# Tuning a minibinder along a strand of a Psychrobacter thioesterase

A tyrosine at the end of a β-strand is the landmark of this site on a thioesterase family protein from Psychrobacter. The stretch leading up to it alternates hydrophobic and charged side chains, with a helix lying alongside. An 81-residue minibinder was mutated against this surface, and each candidate was compared with the best design so far, called the reference. All structures were predicted, and the binding outcomes were computed from them rather than measured.

Target sequence: MSNHTTSGAQSPLFTADYRVYINHTDAGGIVYHANHLVFFENCRRDWFTQLGLDGYFLKTDAGEIQHFVVSKVELDYRHAILLDETISVRVDTVELKPASIVFYQSIWRTHLDGDTKLSSGKVVIACVQNNVKSKDNDNDSQTAKPAMRPIRVPKVLYDSICAALSQQQGI

Starting binder: NQRLRRFSDGVFVRVERDGNDIRVVIAFEDGTIVELDFENFVADTLTIIVRPGDETVTIELVLDGDVLFIEEVEVERRPSQ

Backbone model:
């Protein structure tokens, strides 16, 4: 599927560069596999910022927090990511569903004669909302992590993503 | 805290849960180790698919109440083509 030869038919929705530092790597200077997910998440957060959203968390008028949790991850590791390099992380595209967003993301090393895909991931993000509110008093007994419930993708986010997808397809 | 282990078709899977944080360690026969961390996991399921080279490992975790289970570990290997 990945097209190494200049697949210019489709630009990613978002790309950001990240420098790899020692805290990302094992003793041999190889990025821990878990940090591929961290780079993917940082990229998603940076994309939401570019879209003009209020960060990665949304707040209702009642003060409830709407946020995102990973419900499925599919990771393809092709090449090691190395200490001191700068990598290009992409949101290649998304599939927008009523209550989830499927992110297709990739990590690349850029060369003069082309790009090398280092890893890719399919990450399904579910939208959730904390259902517990403080009662009328200002109790600091935050209830132990109350049940979060799935919610639909908030409209502001849904519309922003739809607009981005339309622009990606040249429509 | 939970510590779960599963051996399937040459792949060893260890899952550790501390509160809402889940760490998954996958050890392959060739010595490759994949470690993944999931913070603030509160959903009912987590599906992990990892493809380091010619193998695909699918792990399904299920959170039933306060108890985490490894529901499935499946290993598929690409046919030589």
């Amino acid at each position: 599927m990945s097209n190494h030869t200049t697949s210019g038919a489709q630009s990613p929705l978002f790309t950001a560069d990240y420098r790899v530092y020692i805290n990302h790597t094992d003793a041999g200077g190889i990025v821990y596999h878990a940090n591929h997910l961290v780079f993917f998440e940082n990229c998603r957060r940076d994309w939401f910022t570019q879209l003009g959203l209020d960060g990665y968390f949304l707040k209702t008028d009642a003060g409830e927090i709407q946020h995102f949790v990973v419900s499925k991850v599919e990771l393809d590791y092709r090449h090691a990511i190395l200490l001191d390099e700068t990598i290009s992380v992409r949101v290649d595209t998304v599939e927008l569903k009523p209550a989830s967003i499927v992110f297709y993301q990739s990590i690349w090393r850029t060369h003069l004669d082309g790009d090398t895909k280092l890893s890719s991931g399919k990450v399904v993000i579910a939208c959730v909302q904390n259902n517990v509110k403080s009662k009328d008093n200002d109790n600091d007994s935050q209830t132990a992590k109350p049940a979060m419930r799935p919610i639909r993708v908030p409209k502001v986010l849904y519309d922003s993503i739809c607009a981005a997808l339309s622009q990606q397809q040249g429509i | 805290n939970q510590r779960l282990r599963r051996f399937s078709d040459g792949v060893f899977v260890r899952v550790e849960r501390d509160g809402n944080d889940i760490r998954v360690v996958i050890a392959f026969e060739d010595g490759t180790i994949v470690e993944l961390d999931f913070e603030n996991f509160v959903a009912d399921t987590l599906t992990i698919i990892v493809r380091p080279g010619d193998e695909t490992v699918t792990i399904e975790l299920v959170l039933d109440g306060d108890v985490l289970f490894i529901e499935e570990v499946e290993v598929e290997r690409r046919p030589s083509q």

In the starting model, the binder's fifth strand paired with the target's strand through backbone hydrogen bonds, from binder Thr47, Ile49 and Arg51 to target Ser71, Val73 and Leu75. The binder's fourth strand lay against the target's helical residues His33, Ala34 and Leu37, and both strands reached the landmark, Tyr77.

## 1. Asn20Asp

Predicted engagement of the target by the Asn20Asp variant was essentially unchanged. This binder loop residue had only grazed target Lys145, and the aspartate made no lasting contact. A negative charge near a lysine did not guarantee a salt bridge, and the starting design remained the reference.

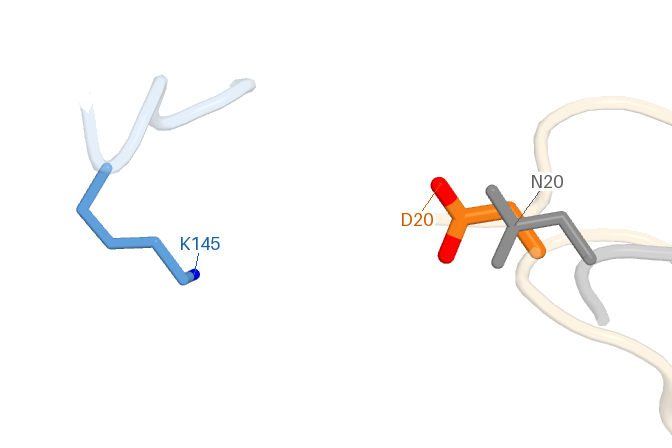
Asn20Asp near target Lys145, with the old side chain in gray, the new one in orange and the target residue in blue. Throughout, dashed lines are the polar contacts of just the one model drawn; the description keeps to bonds found in a majority of the models.

## 2. Leu36Tyr

With Leu36Tyr in place, predicted binding fell. The leucine, on the binder's fourth strand, had nestled against target Leu37 and Leu75, whereas the tyrosine candidate could not be placed reliably. A rigid ring with a polar tip probably suited this aliphatic patch poorly, and leucine was kept.

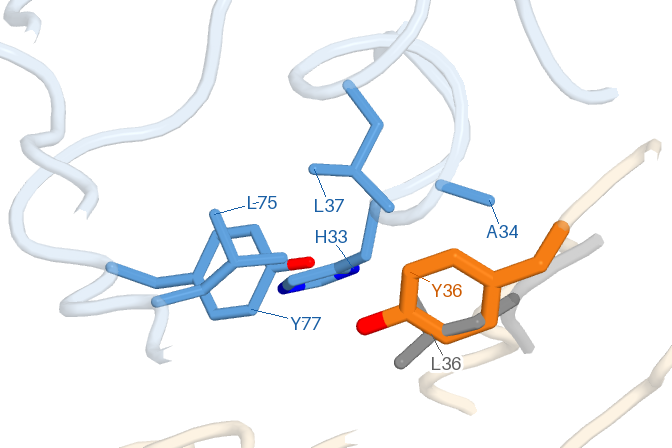
Leu36Tyr with target His33, Ala34, Leu37, Leu75 and Tyr77.

## 3. Ile48Tyr

Mutated by Ile48Tyr, the binder was predicted to bind far less strongly. Ile48 had rested on target Val73 in the middle of the paired strands. No trustworthy arrangement emerged with tyrosine, so it is only an inference that the ring was too large to let the backbones meet. The mutation was dropped.

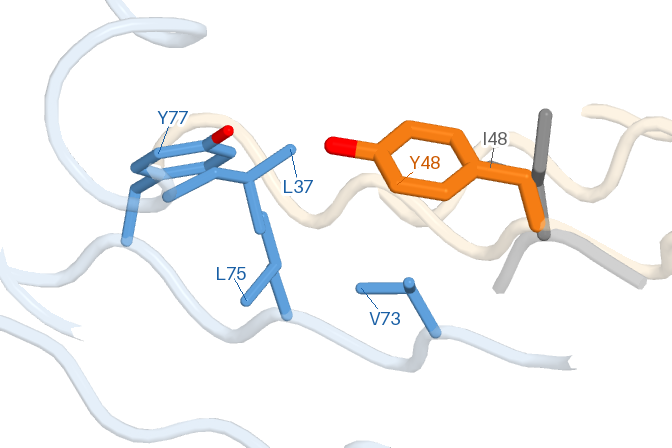
Ile48Tyr with target Leu37, Val73, Leu75 and Tyr77.

## 4. Val34Ile

Relative to the reference, Val34Ile made the modelled interaction stronger. Both side chains, on the binder's fourth strand, lay against target His33 and Tyr77, and the extra carbon may have filled the space by those rings more fully. Binder Arg51 also gained contact with target Asp76 and a backbone hydrogen bond to Tyr77, extending the strand pairing. This candidate became the reference.

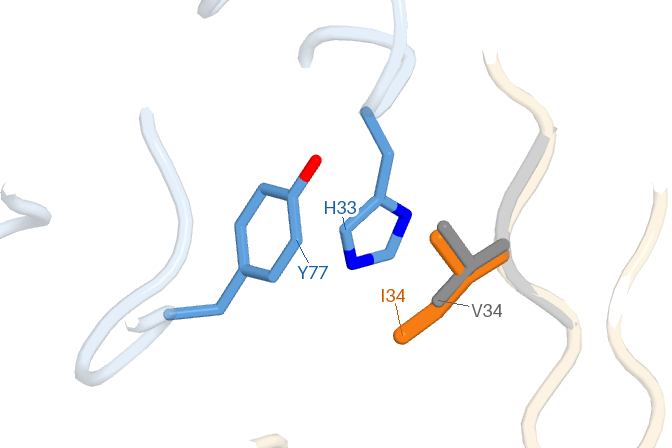
Val34Ile with target His33 and Tyr77.

## 5. Pro52Val

With Pro52Val, the binder was predicted to grip the target better. Both residues merely brushed target Tyr77, so direct contact does not explain the gain. Next door, binder Arg51 switched its salt bridge from target Glu74 to Asp76, coming near the like-charged Arg78. Proline restricts the backbone and lacks an amide hydrogen, so replacing it may have relaxed the fifth strand. Val52 was carried forward with Ile34.

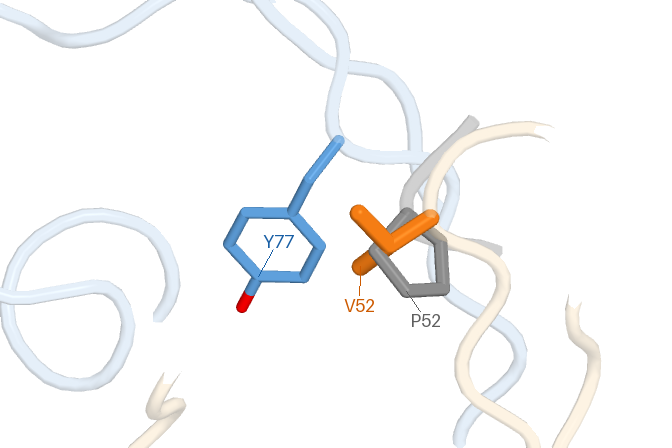
Pro52Val beside target Tyr77.

## 6. Ile34His

After Ile34His, the binder showed a loss in predicted affinity. Histidine kept the contacts with target His33 and Tyr77 and added a hydrogen bond to His33, which binder Leu36 now touched as well. The cost of partly burying a polar ring may have outweighed these additions. Ile34 stayed in the reference.

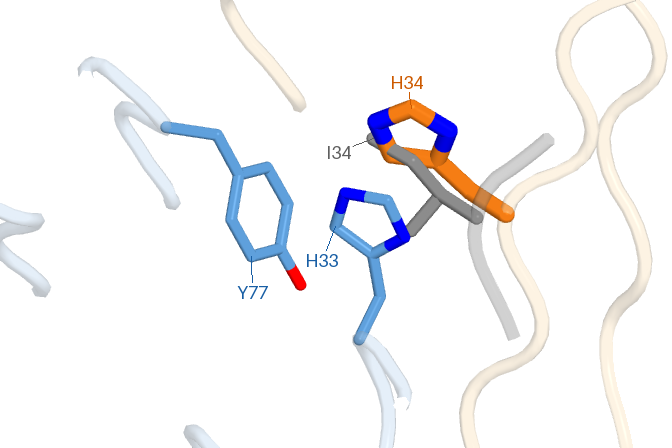
Ile34His with target His33 and Tyr77.

## 7. Glu35Val

Computed engagement by the Glu35Val variant held about steady. This fourth-strand position bonded to target Ala34 through its backbone, which either residue could do. Valine added some packing against Ala34, while binder Arg51 lost both its salt bridge to target Asp76 and its closeness to Arg78. With no net benefit, Glu35 was retained.

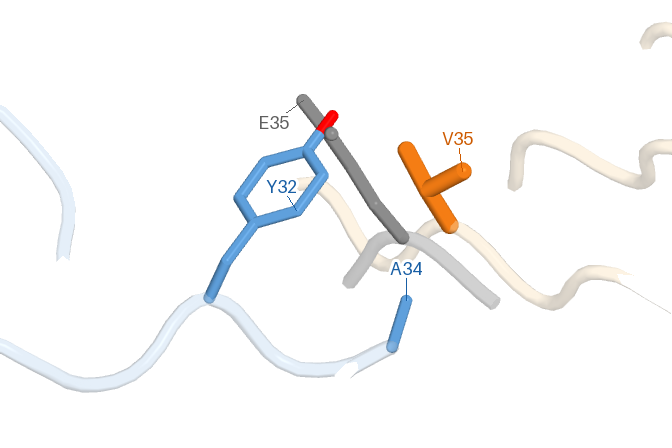
Glu35Val with target Tyr32 and Ala34.

## 8. Val50Phe

With Val50Phe in place, predicted binding fell sharply. The valine, on the binder's fifth strand, had leaned on target Tyr77, but the phenylalanine candidate gave no dependable complex. Two aromatic rings can pack well together, yet there was probably too little room here beside the paired backbones. The reference stood.

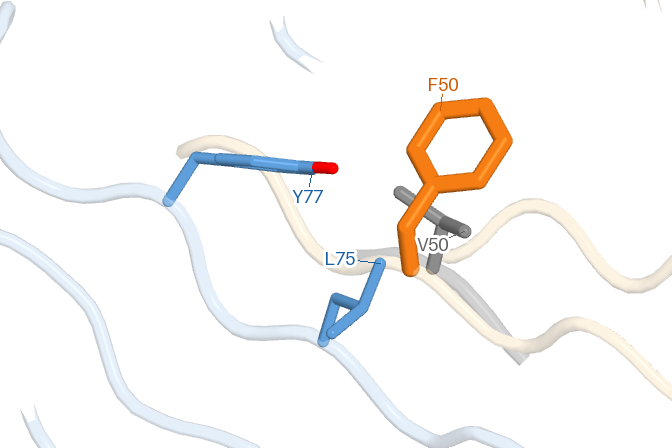
Val50Phe with target Leu75 and Tyr77.

## 9. Ala43Leu

Once it carried Ala43Leu, the binder was expected to bind more strongly. The alanine, in the loop between the fourth and fifth strands, had made no consistent contact. Leucine reached target Val69, Ser71 and Ala126, plausibly burying a largely nonpolar patch that a methyl group was too short to cover. Leu43 joined Ile34 and Val52 in the new reference.

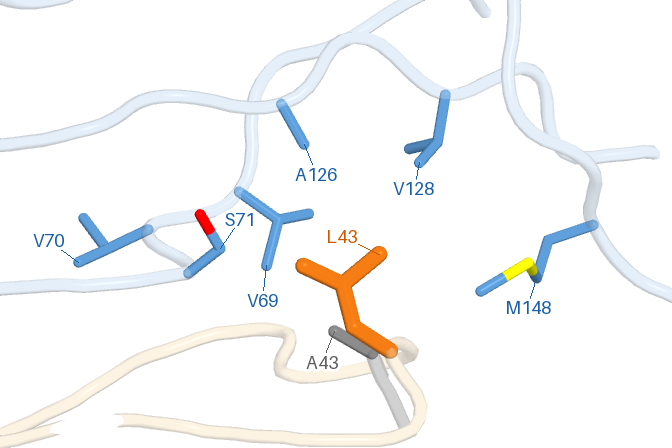
Ala43Leu with target Val69, Val70, Ser71, Ala126, Val128 and Met148.

## 10. Leu46Gly

Compared with the reference, Leu46Gly made the predicted interaction much weaker. The leucine, early in the fifth strand, had covered target Val70 and Ser71, while glycine scarcely reached Ser71. Farther along, binder Val52 lost the packing it had by then developed against target Tyr77. Removing a hydrophobic side chain and loosening the backbone may have unsettled the whole strand, and the mutation was discarded.

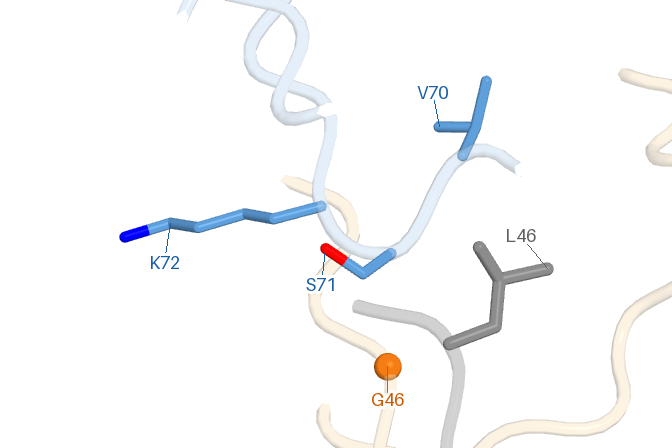
Leu46Gly with target Val70, Ser71 and Lys72.

## 11. Leu36Arg

With Leu36Arg, the binder's modelled grip was far worse. Leu36 had been in contact with target Leu37, and the arginine candidate found no convincing position on the target. Together with the tyrosine result, this suggested a site for a moderately sized nonpolar residue, where burying a charge is especially costly. Leucine again stayed.

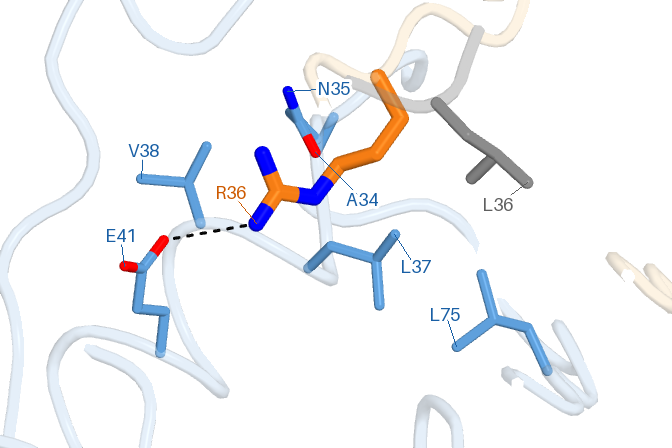
Leu36Arg with target Ala34, Asn35, Leu37, Val38, Glu41 and Leu75.

## 12. Leu46Tyr

Leu46Tyr brought a large loss in predicted affinity. Tyrosine touched target Val70 and Ser71 just as leucine had, so the contacts alone do not account for it. Since glycine also fared badly, the position seemed to depend on leucine's particular size and aliphatic shape. The reference was unchanged.

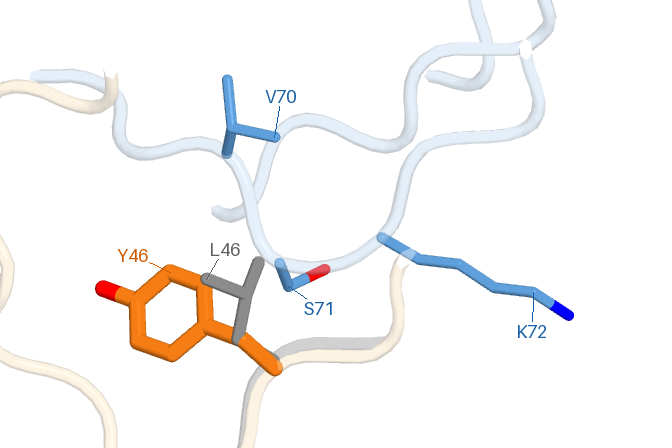
Leu46Tyr with target Val70, Ser71 and Lys72.

## 13. Val50Tyr

Predicted engagement by the Val50Tyr variant waned. In the current reference, Val50 only skimmed target Leu75, whereas tyrosine pressed against Leu75 and Tyr77 and hydrogen bonded to His33. Binder Arg51 meanwhile traded its salt bridge to target Asp76 for one to Glu74 and moved away from Arg78. As with phenylalanine, bulk was the likely problem, though the hydroxyl's bond may have softened the penalty. Val50 was kept.

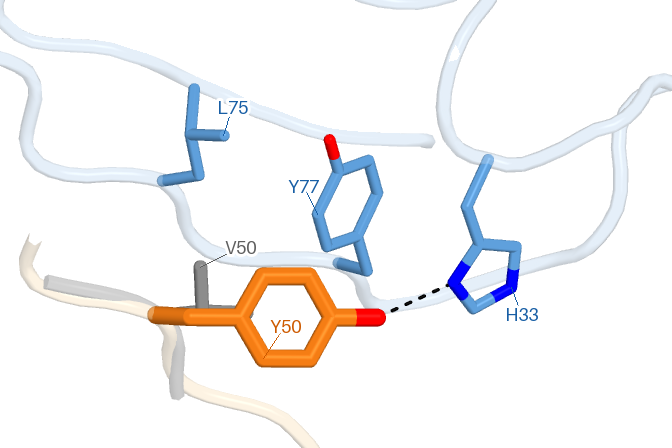
Val50Tyr with target His33, Leu75 and Tyr77.

## 14. Ile48Val

Mutated by Ile48Val, the binder was expected to bind about as strongly as before. Valine preserved the contact with target Val73 and, like isoleucine, is β-branched and well suited to a strand. The position apparently tolerated a small trim much better than a large ring. Without a gain, Ile48 remained.

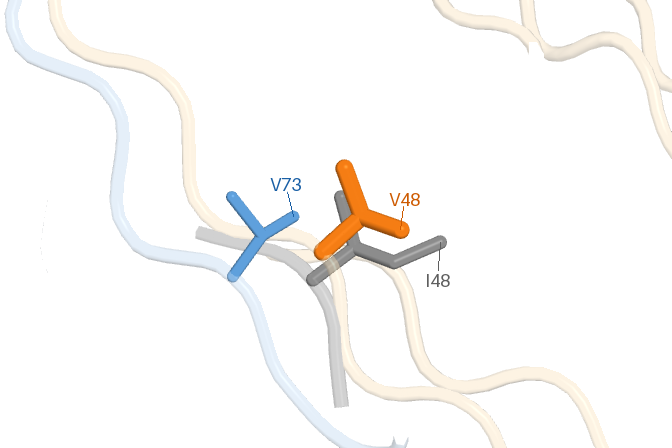
Ile48Val beside target Val73.

## 15. Ile49Val

Relative to the reference, Ile49Val left the computed interaction neither clearly stronger nor weaker. Either residue formed backbone hydrogen bonds with target Val73 and Leu75 and lay against Glu74, although binder Val50 now sat closer on target Leu75. The backbone probably mattered more here than one side-chain carbon. The mutation was not adopted.

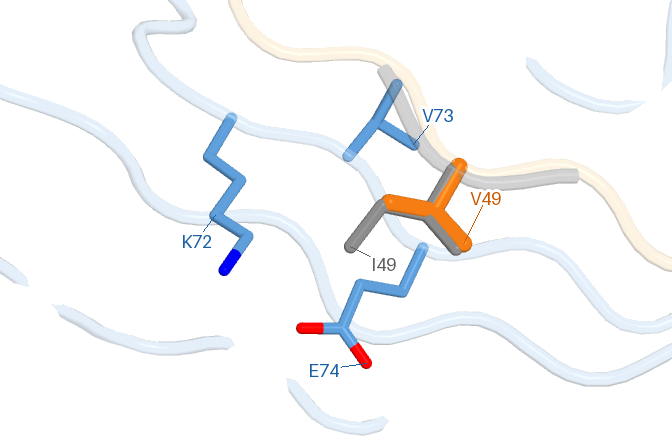
Ile49Val with target Lys72, Val73 and Glu74.

## 16. Arg51His

After Arg51His, predicted affinity was on a par with the reference. Histidine kept the backbone bonds to target Leu75 and Tyr77 and the packing against Asp76. It gave up the Asp76 salt bridge, but escaped the like charge of Arg78 and both touched and hydrogen bonded to Glu74. These changes may have cancelled out, or each may have mattered little. Arg51 was retained.

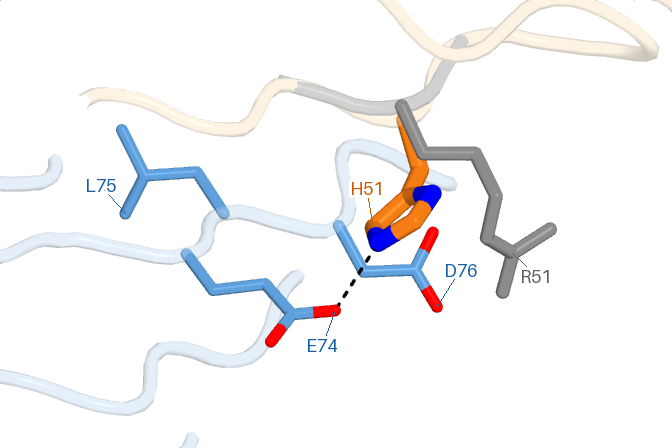
Arg51His with target Glu74, Leu75 and Asp76.

## The resulting design and what the target wants

The best design combined Val34Ile, Pro52Val and Ala43Leu. It was predicted to bind far better than the starting binder, and its interface was modelled with confidence.

Final binder: NQRLRRFSDGVFVRVERDGNDIRVVIAFEDGTIIELDFENFVLDTLTIIVRVGDETVTIELVLDGDVLFIEEVEVERRPSQ

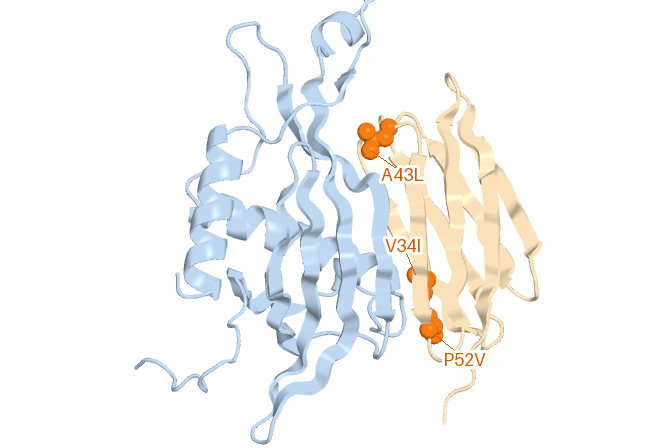
The final complex, with the target in pale blue, the binder in pale orange and the side chains that differ from the start as orange spheres.

The predictions favor a binder that pairs a strand with target Ser71 through Tyr77, using the backbones of binder positions 47, 49 and 51, while position 35 bonds to target Ala34. The side-chain swaps tried at 35, 49 and 51 preserved those bonds and made little difference, and no particular salt bridge appeared essential.

Beside that pairing, they favor closely fitted aliphatic side chains on the binder: isoleucine at 34 against target His33, leucine at 36 against Leu37, leucine at 46 over Val70 and Ser71, isoleucine or valine at 48 against Val73, and a compact valine at 50. At the edges, they favor leucine at 43, reaching target Val69 and Ala126, and valine over proline at 52, beside Tyr77. Binder Phe38 and Val42 also made hydrophobic contacts but were never varied.

The predictions argue against aromatic rings at binder positions 36, 46, 48 and 50, arginine at 36, histidine at 34 and glycine at 46. An added hydrogen bond to target His33 did not pay off from either 34 or 50, which suggests that size and nonpolar fit matter more on this surface than an extra polar contact.